User: The target is a cold shock domain-containing protein from an Actinomycetes bacterium, and the binder is a nanobody.

Target: MKGVMLWFDEAKDYGFILTEDEERLYVNRDGFVDGAPVGRCARLPVRLMVAERDGRRMATEVSLVSEEPHGRARRRSTAIRASWR

Starting design: QVQLQESGGGLVQAGGSLRLSCAASGSTLTDYDFGWYRQAPGKEREFVAGIYYGDFTYYADSVKGRFTISRDNDTVYLQMNSLKPEDTAVYYCAAVDIDDPYGSTSFTYWGQGTQVTVSS

Here is the predicted structure of the unmutated complex.
């Protein structure tokens, strides 16, 4: 299924994805195929699978879509909040 | 641990506007993701709009361009413009703590709802 990144906190090693069905799904670092996004990731398109663990749904096998969004040209506060800082 | 109370619902003419409010008490608003949901009689509850960490906003296609979610100190808003009869529903405010790694995959806290009725 498809979704977009909401955020990922590199210090806590988890974040959330908003799915195409408008569900907010938990994802940890191990859920990413090619590693979690570094820095600002809001709105980055992803492909994912849903897994169920301990009765809770979460994202797994998450990959960033190959057509990368370009970084925002304007100064935005979300870039400052990126977890790599 | 957060309590949500919706207000601003009512009866409005098609093409009109309403602003819904969701007062949040018991915690700081920046610690939560918020959503507006609606449920019409005989239908499932559906997502309307969300405001997430860093003030990232997202809208259902059916309301995109007509509705605006926002927040200030202790209140989340839904500005509803160009209202249509199909927008008639009970509107719910919802919240989830952004720091709960094992929290719900959906929103944990829900308001009681406010009725919006759009006539003809």
């Amino acid at each position: 299924m498809k979704g977009v990144m909401l955020w990922f906190d590199e210090a806590k090693d988890y974040g959330f994805i908003l799915t195409e069905d408008e569900e907010r799904l938990y994802v940890n670092r191990d859920g990413f195929v090619d590693g979690a996004p570094v820095g600002r990731c809001a709105r980055l398109p992803v492909r994912l699978m849903v897994a169920e663990r301990d009765g809770r749904r979460m994202a797994t096998e998450v990959s960033l879509v190959s057509e990368e969004p370009h970084g925002r040209a304007r100064r935005r506060s979300t870039a400052i909040r990126a977890s790599w800082r | 641990q957060v309590q949500l109370q919706e207000s601003g619902g009512g009866l409005v003419q098609a093409g009109g506007s309403l602003r819904l409010s969701c007062a949040a008490s018991g915690s700081t608003l920046t610690d939560y993701d918020f959503g507006w949901y609606r449920q019409a009689p005989g239908k499932e509850r559906e997502f309307v709009a969300g405001i997430y960490y860093g003030d990232f906003t997202y809208y259902a296609d059916s309301v995109k361009g007509r509705f605006t979610i926002s927040r200030d100190n202790d209140t989340v808003y839904l500005q509803m413009n160009s209202l249509k009869p199909e927008d008639t529903a009970v509107y719910y405010c919802a919240a989830v703590d952004i720091d709960d790694p094992y929290g719900s995959t959906s929103f944990t806290y829900w308001g009681q709802g406010t009725q919006v009725t759009v006539s003809s």

How does this design sit on the target?

Advisor: It has no reliably predicted position, so its contacts are unknown. All structures and outcomes here are computed rather than measured, and real binding may differ. Numbering runs sequentially along each chain, without an antibody scheme. Each variant is built on and compared with the best design so far, the reference.

User: Estimate whether the binder changes F56Y and Y102E improve, impair or maintain binding.

Advisor: They likely impair it. CDR2 gains a hydroxyl and CDR3 trades a ring for an acid, but neither design docks clearly enough to show why that hurts.

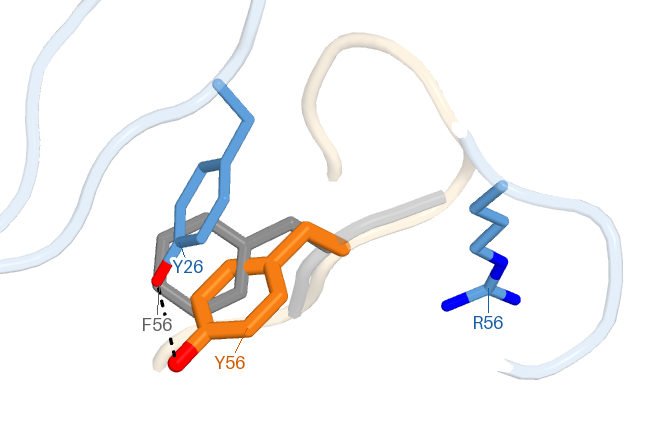
F56Y near target Y26 and R56, with the old binder overlaid on the new pose; old side chains are gray, new ones orange and target residues blue. Each close-up shows one of several predicted models, with close polar atoms joined by dashes; the text goes by what most predictions agree on, which may be fewer bonds.

User: Would Y53D with D99F be a gain or a loss for binding?

Advisor: A predicted loss. CDR2 swaps an aromatic for an acid and CDR3 does the reverse, while the placement stays uncertain.

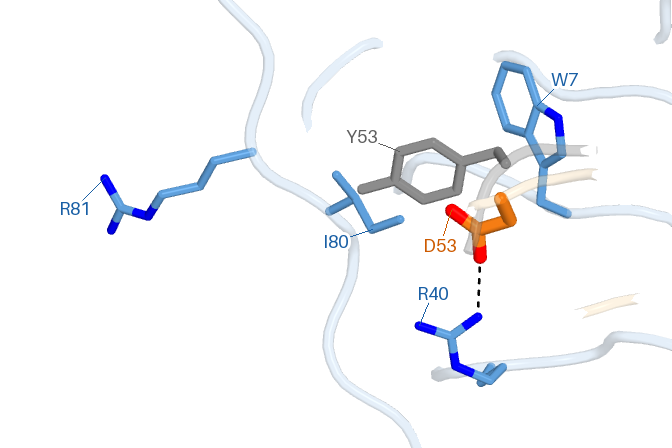
Y53D with target W7, R40, I80 and R81.

User: Should the Y58L, I98Q variant bind worse than the reference?

Advisor: Yes, it is predicted to be worse. It removes a CDR2 ring and makes a hydrophobic CDR3 position polar, with no dependable contacts to explain the result.

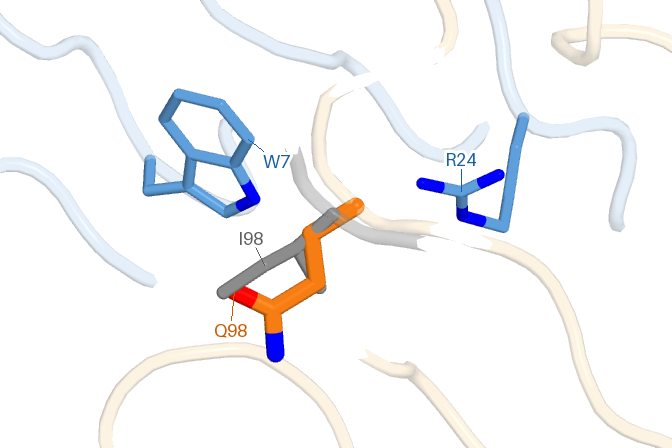
I98Q with target W7 and R24.

User: D99G: keep or toss?

Advisor: Toss; predicted binding worsens. Glycine removes a charge and may loosen CDR3, though the pose is too uncertain to confirm a cause.

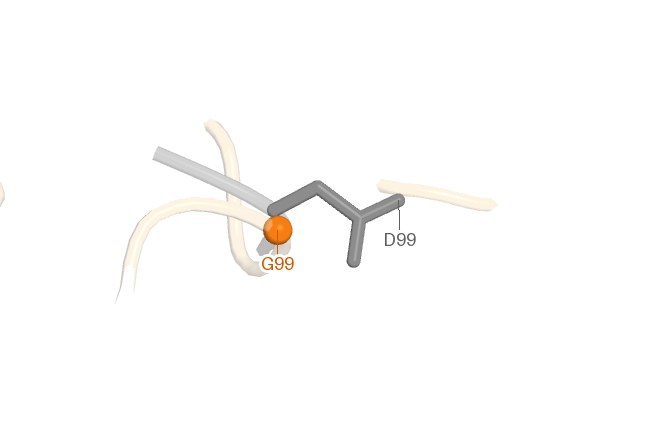
D99G, with the old binder overlaid on the new pose.

User: Estimate what D97T with S104Y does to binding.

Advisor: It likely maintains it. CDR3 loses an acid and gains a ring without settling on the target, and the reference stays.

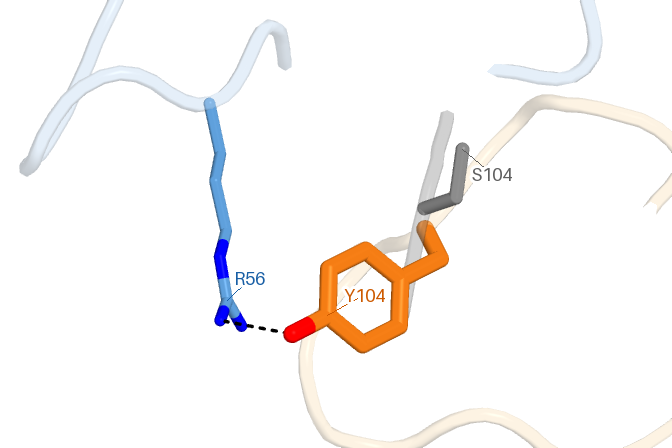
S104Y with target R56.

User: Would P101F with T105N be a gain or a loss?

Advisor: A computed loss. In CDR3, a rigid proline becomes aromatic and a threonine becomes an amide. The docking remains unresolved.

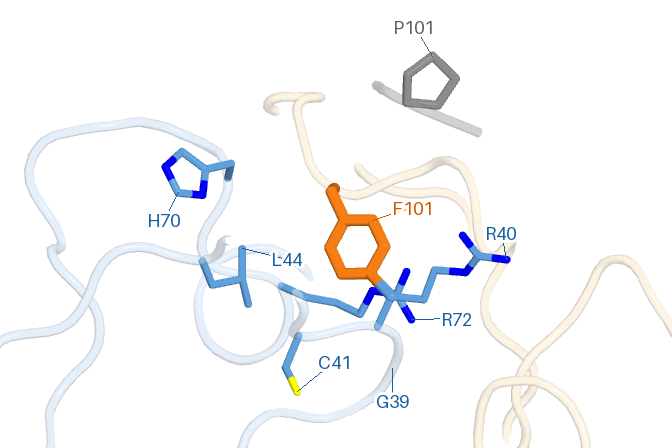
P101F near target R40, C41 and L44, with the old binder overlaid on the new pose.

User: Should D97E with Y102G bind worse than the reference?

Advisor: No, it is predicted to bind about the same. Lengthening one CDR3 acid and removing a ring yields no clear pose, so the starting design stays.

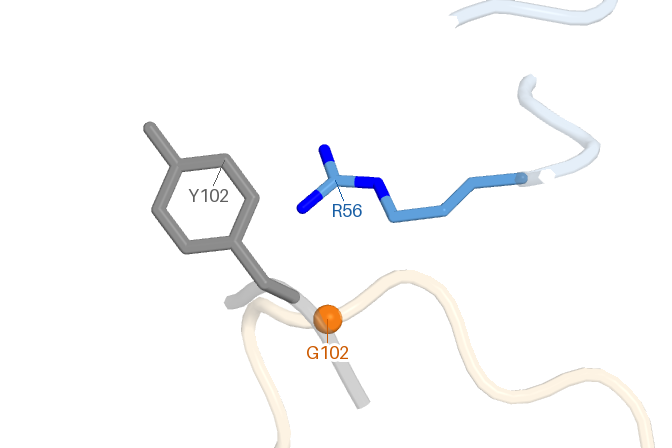
Y102G with target R56.

User: G54E with Y58H: keep or toss?

Advisor: Keep; predicted binding improves, making this the reference. The binder now has a defined pose. In CDR2, E54 forms a salt bridge with target R40 and a backbone hydrogen bond to R43, while binder H58 rests against target L18. Supplying a charge that glycine lacks plausibly anchors the loop, but neither change is tested alone.

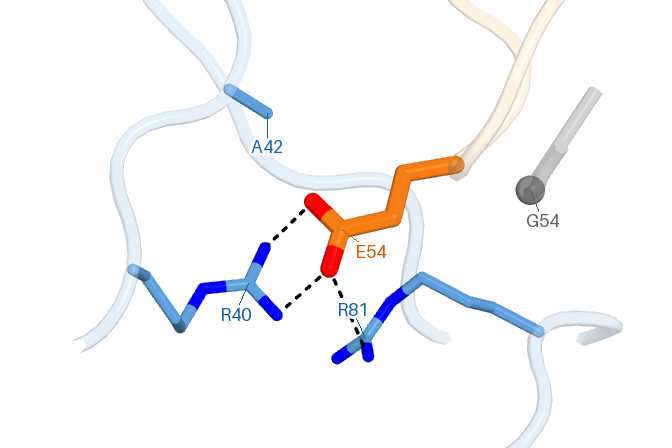
G54E with target R40, A42 and R81.

User: Estimate whether F56Y with D97R improves, impairs or maintains binding.

Advisor: It likely improves it, and both changes carry forward. Either ring at 56 lies against target V4, L18 and R43, and either residue at 97 only grazes target R24. Binder D99 also loses its salt bridge to target K12, so the contacts don't explain the gain.

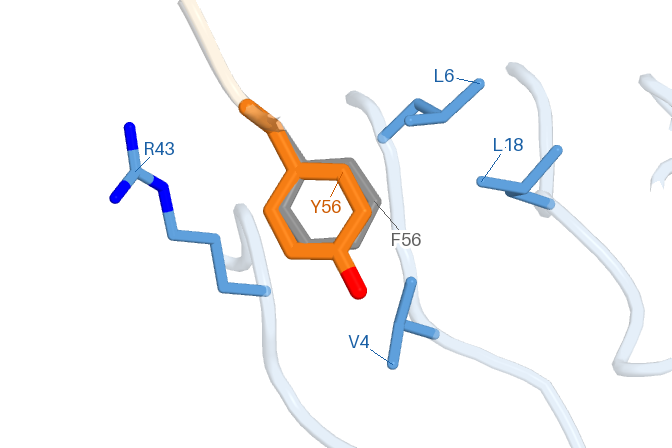
F56Y near target V4, L6, L18 and R43, with the old binder overlaid on the new pose.

User: Would Y56F with G103S be a gain or a loss?

Advisor: Neither, as modelled, so the reference stays. F56 keeps the same neighbours and adds target L6. S103 skims target R24, as glycine does, and also F16. This suggests that the ring at 56 matters more than its hydroxyl.

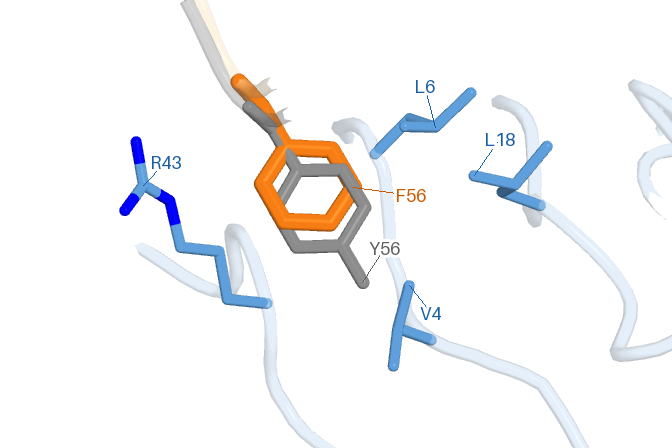
Y56F with target V4, L6, L18 and R43.

User: Should T105G bind worse than the reference?

Advisor: No, it is predicted to bind far better, and becomes the reference. In CDR3, T105 leans on target E23, whereas G105 makes a backbone-to-backbone hydrogen bond with target R24. Neighbouring binder S104 now nestles against target Y26 and hydrogen-bonds to the backbones of Y26 and R57. Removing the branched side chain probably lets the loop lie closer along the target's strand.

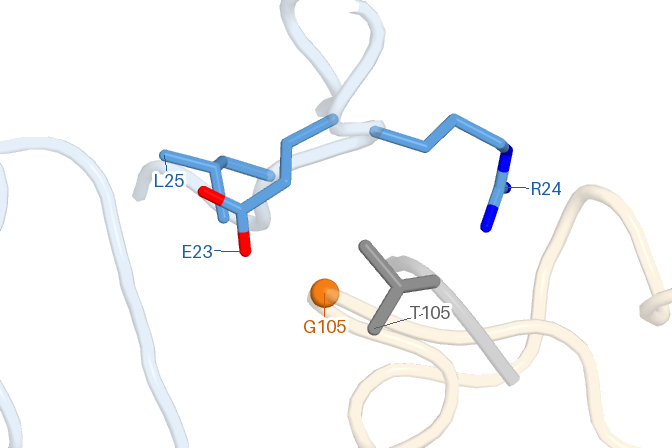
T105G with target E23, R24 and L25.

User: D100K with P101S: keep or toss?

Advisor: Toss; predicted binding worsens sharply, and the pose becomes uncertain. In the reference, D100 only brushes target F16, but P101 sits against target Y14 and Y26 and makes a backbone hydrogen bond to R56. Losing proline's packing and rigidity could be responsible, as could adding a positive charge near target arginines.

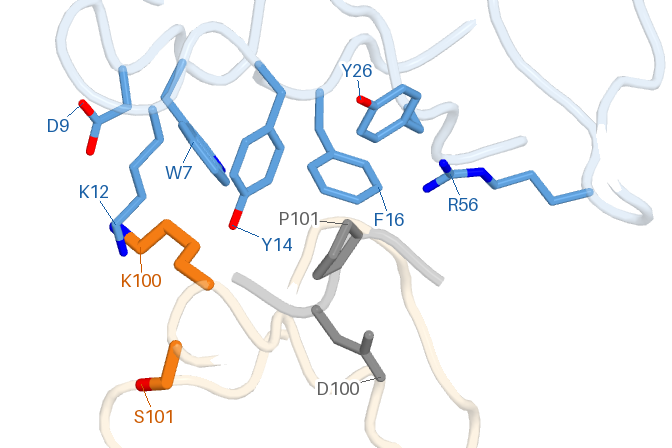
P101S and D100K overlaid on the earlier pose, near target Y14, F16, Y26 and R56.

User: Estimate the effect of D33E with P101F.

Advisor: It likely impairs binding greatly. E33 in CDR1 retains the packing and salt bridge with target R24, and F101 retains proline's partners. However, binder G103 loses its backbone hydrogen bond to target R24, and binder S104 loses its bond and packing with target Y26. The larger residues may keep their own contacts while displacing nearby parts of CDR3.

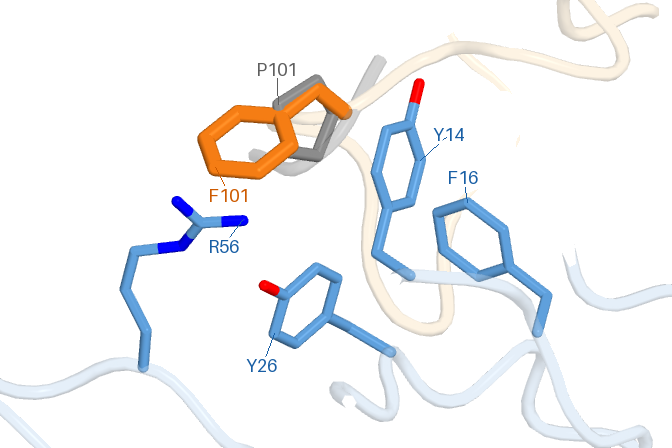
P101F with target Y14, F16, Y26 and R56.

User: Would D33Y with Y56P be a gain or a loss?

Advisor: A large predicted loss, leaving no trustworthy pose. It removes both the acid that pairs with target R24 and the ring that covers target V4, L18 and R43. Proline may also distort CDR2, but the two effects can't be separated.

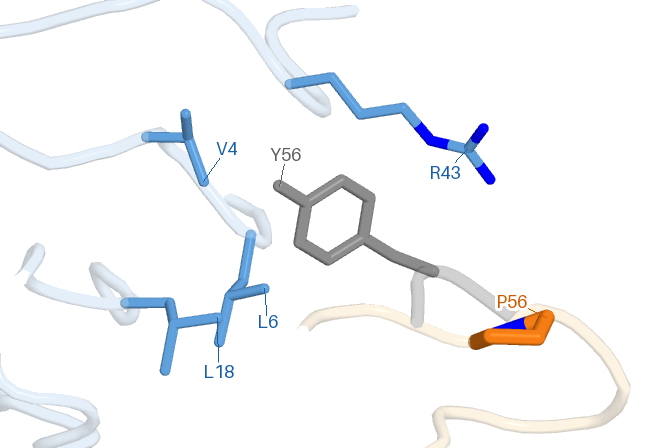
Y56P overlaid on the earlier pose, near target V4, L6, L18 and R43.

User: Should D100V with S104V bind worse than the reference?

Advisor: Yes, far worse in the prediction. Position 100 stays marginal. V104 lacks serine's hydroxyl for bonding to the target backbone at Y26 and R57, and merely grazes F16 and R24. Binder P101 loses its packing with target Y26 and its bond to R56, and binder G103 its bond to target R24, suggesting that these contacts depend on one another.

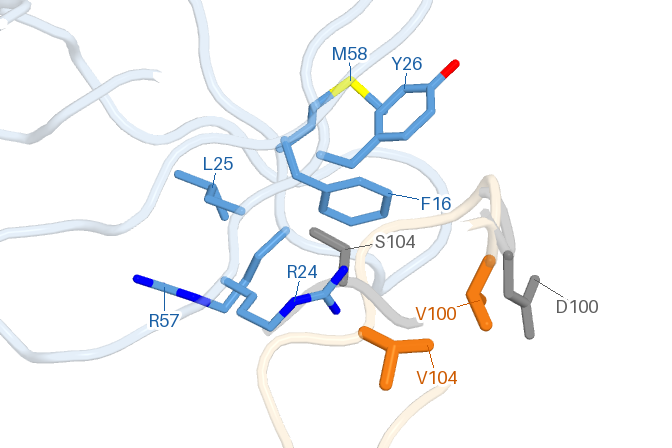
S104V and D100V with target F16, R24, Y26 and R57.

User: T108D: keep or toss?

Advisor: Toss; computed binding worsens. Neither residue at this CDR3 position touches the target consistently, so the contacts offer no explanation.

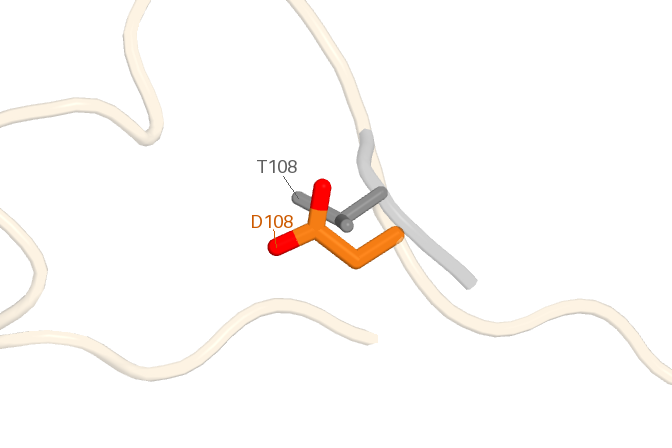
T108D in the binder.

User: Estimate how E54D with G105S affects binding.

Advisor: It likely impairs it severely, and the pose shifts. The shorter D54 keeps its backbone bond to target R43, but its salt bridge moves from R40 to R43. S105 bonds to target E23 instead of the R24 backbone. Binder P101 loses its packing with target Y26, while binder G103 and S104 lose their bonds to target R24 and Y26, respectively. As with threonine, a side chain at 105 may hold the loop away, though D54 could contribute.

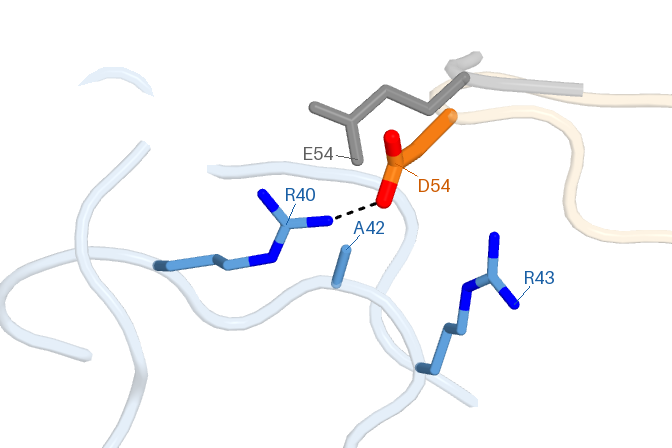
E54D with target R40, A42 and R43.

User: Would S104K be a gain or a loss?

Advisor: A predicted loss. Lysine gives up serine's contacts with target Y26 and R57 and only skims R24. Binder P101 and Y102 also lose their packing against target Y26 and R56, respectively. A long, positive side chain seems ill suited to this close fit among arginines.

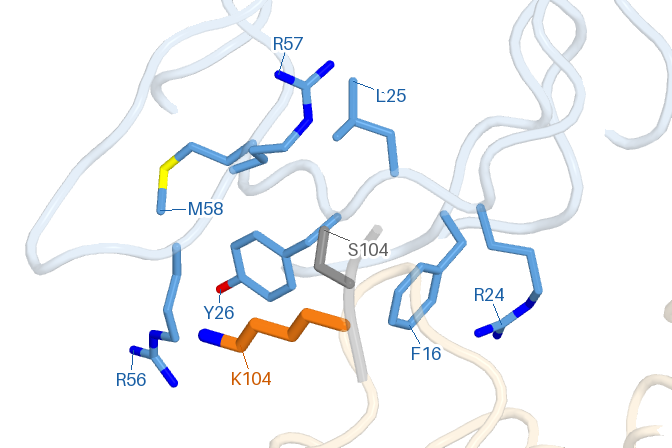
S104K with target R24, Y26, R56 and R57.

User: Which design is best overall?

Advisor: The one carrying G54E, F56Y, Y58H, D97R and T105G. It is predicted to bind far better than the start, with a confidently modelled interface.

Final design: QVQLQESGGGLVQAGGSLRLSCAASGSTLTDYDFGWYRQAPGKEREFVAGIYYEDYTHYADSVKGRFTISRDNDTVYLQMNSLKPEDTAVYYCAAVRIDDPYGSGSFTYWGQGTQVTVSS

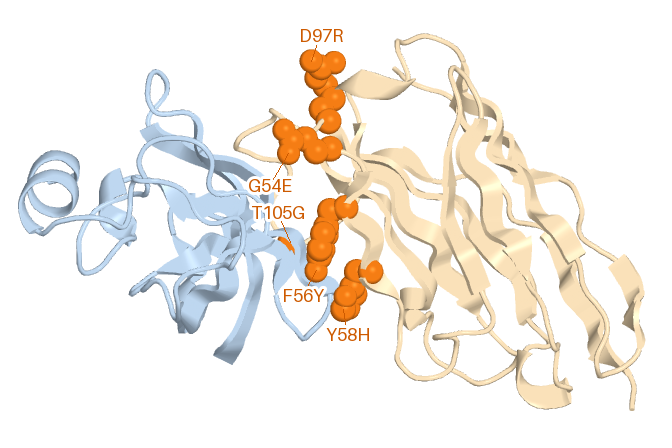
The final complex, with the target pale blue, the binder pale orange and side chains that differ from the start as orange spheres.

User: What does this target want from a binder?

Advisor: The predictions favor a CDR3 that lies close along the target strand from R24 to Y26. Single changes give the clearest support to glycine at 105 and a small hydrogen-bonding serine at 104. Paired changes suggest keeping proline at 101, against target Y14 and Y26.

Around that loop, the favored design pairs acids with arginines: binder D33 with target R24, and binder E54 with target R40. Its CDR2 rings, Y52, Y53, Y56 and H58, cover the hydrophobic surface formed by target V4, L6, W7 and L18, and phenylalanine appears acceptable at 56.

The predictions argue against a side chain at 105, lysine at 104 and aspartate at 108. Less directly, they disfavor valine at 104, proline at 56, shortening E54, and replacing D33, D100 or P101. A change can keep its own contacts while the loop nearby loses others, so judge it by the whole interface.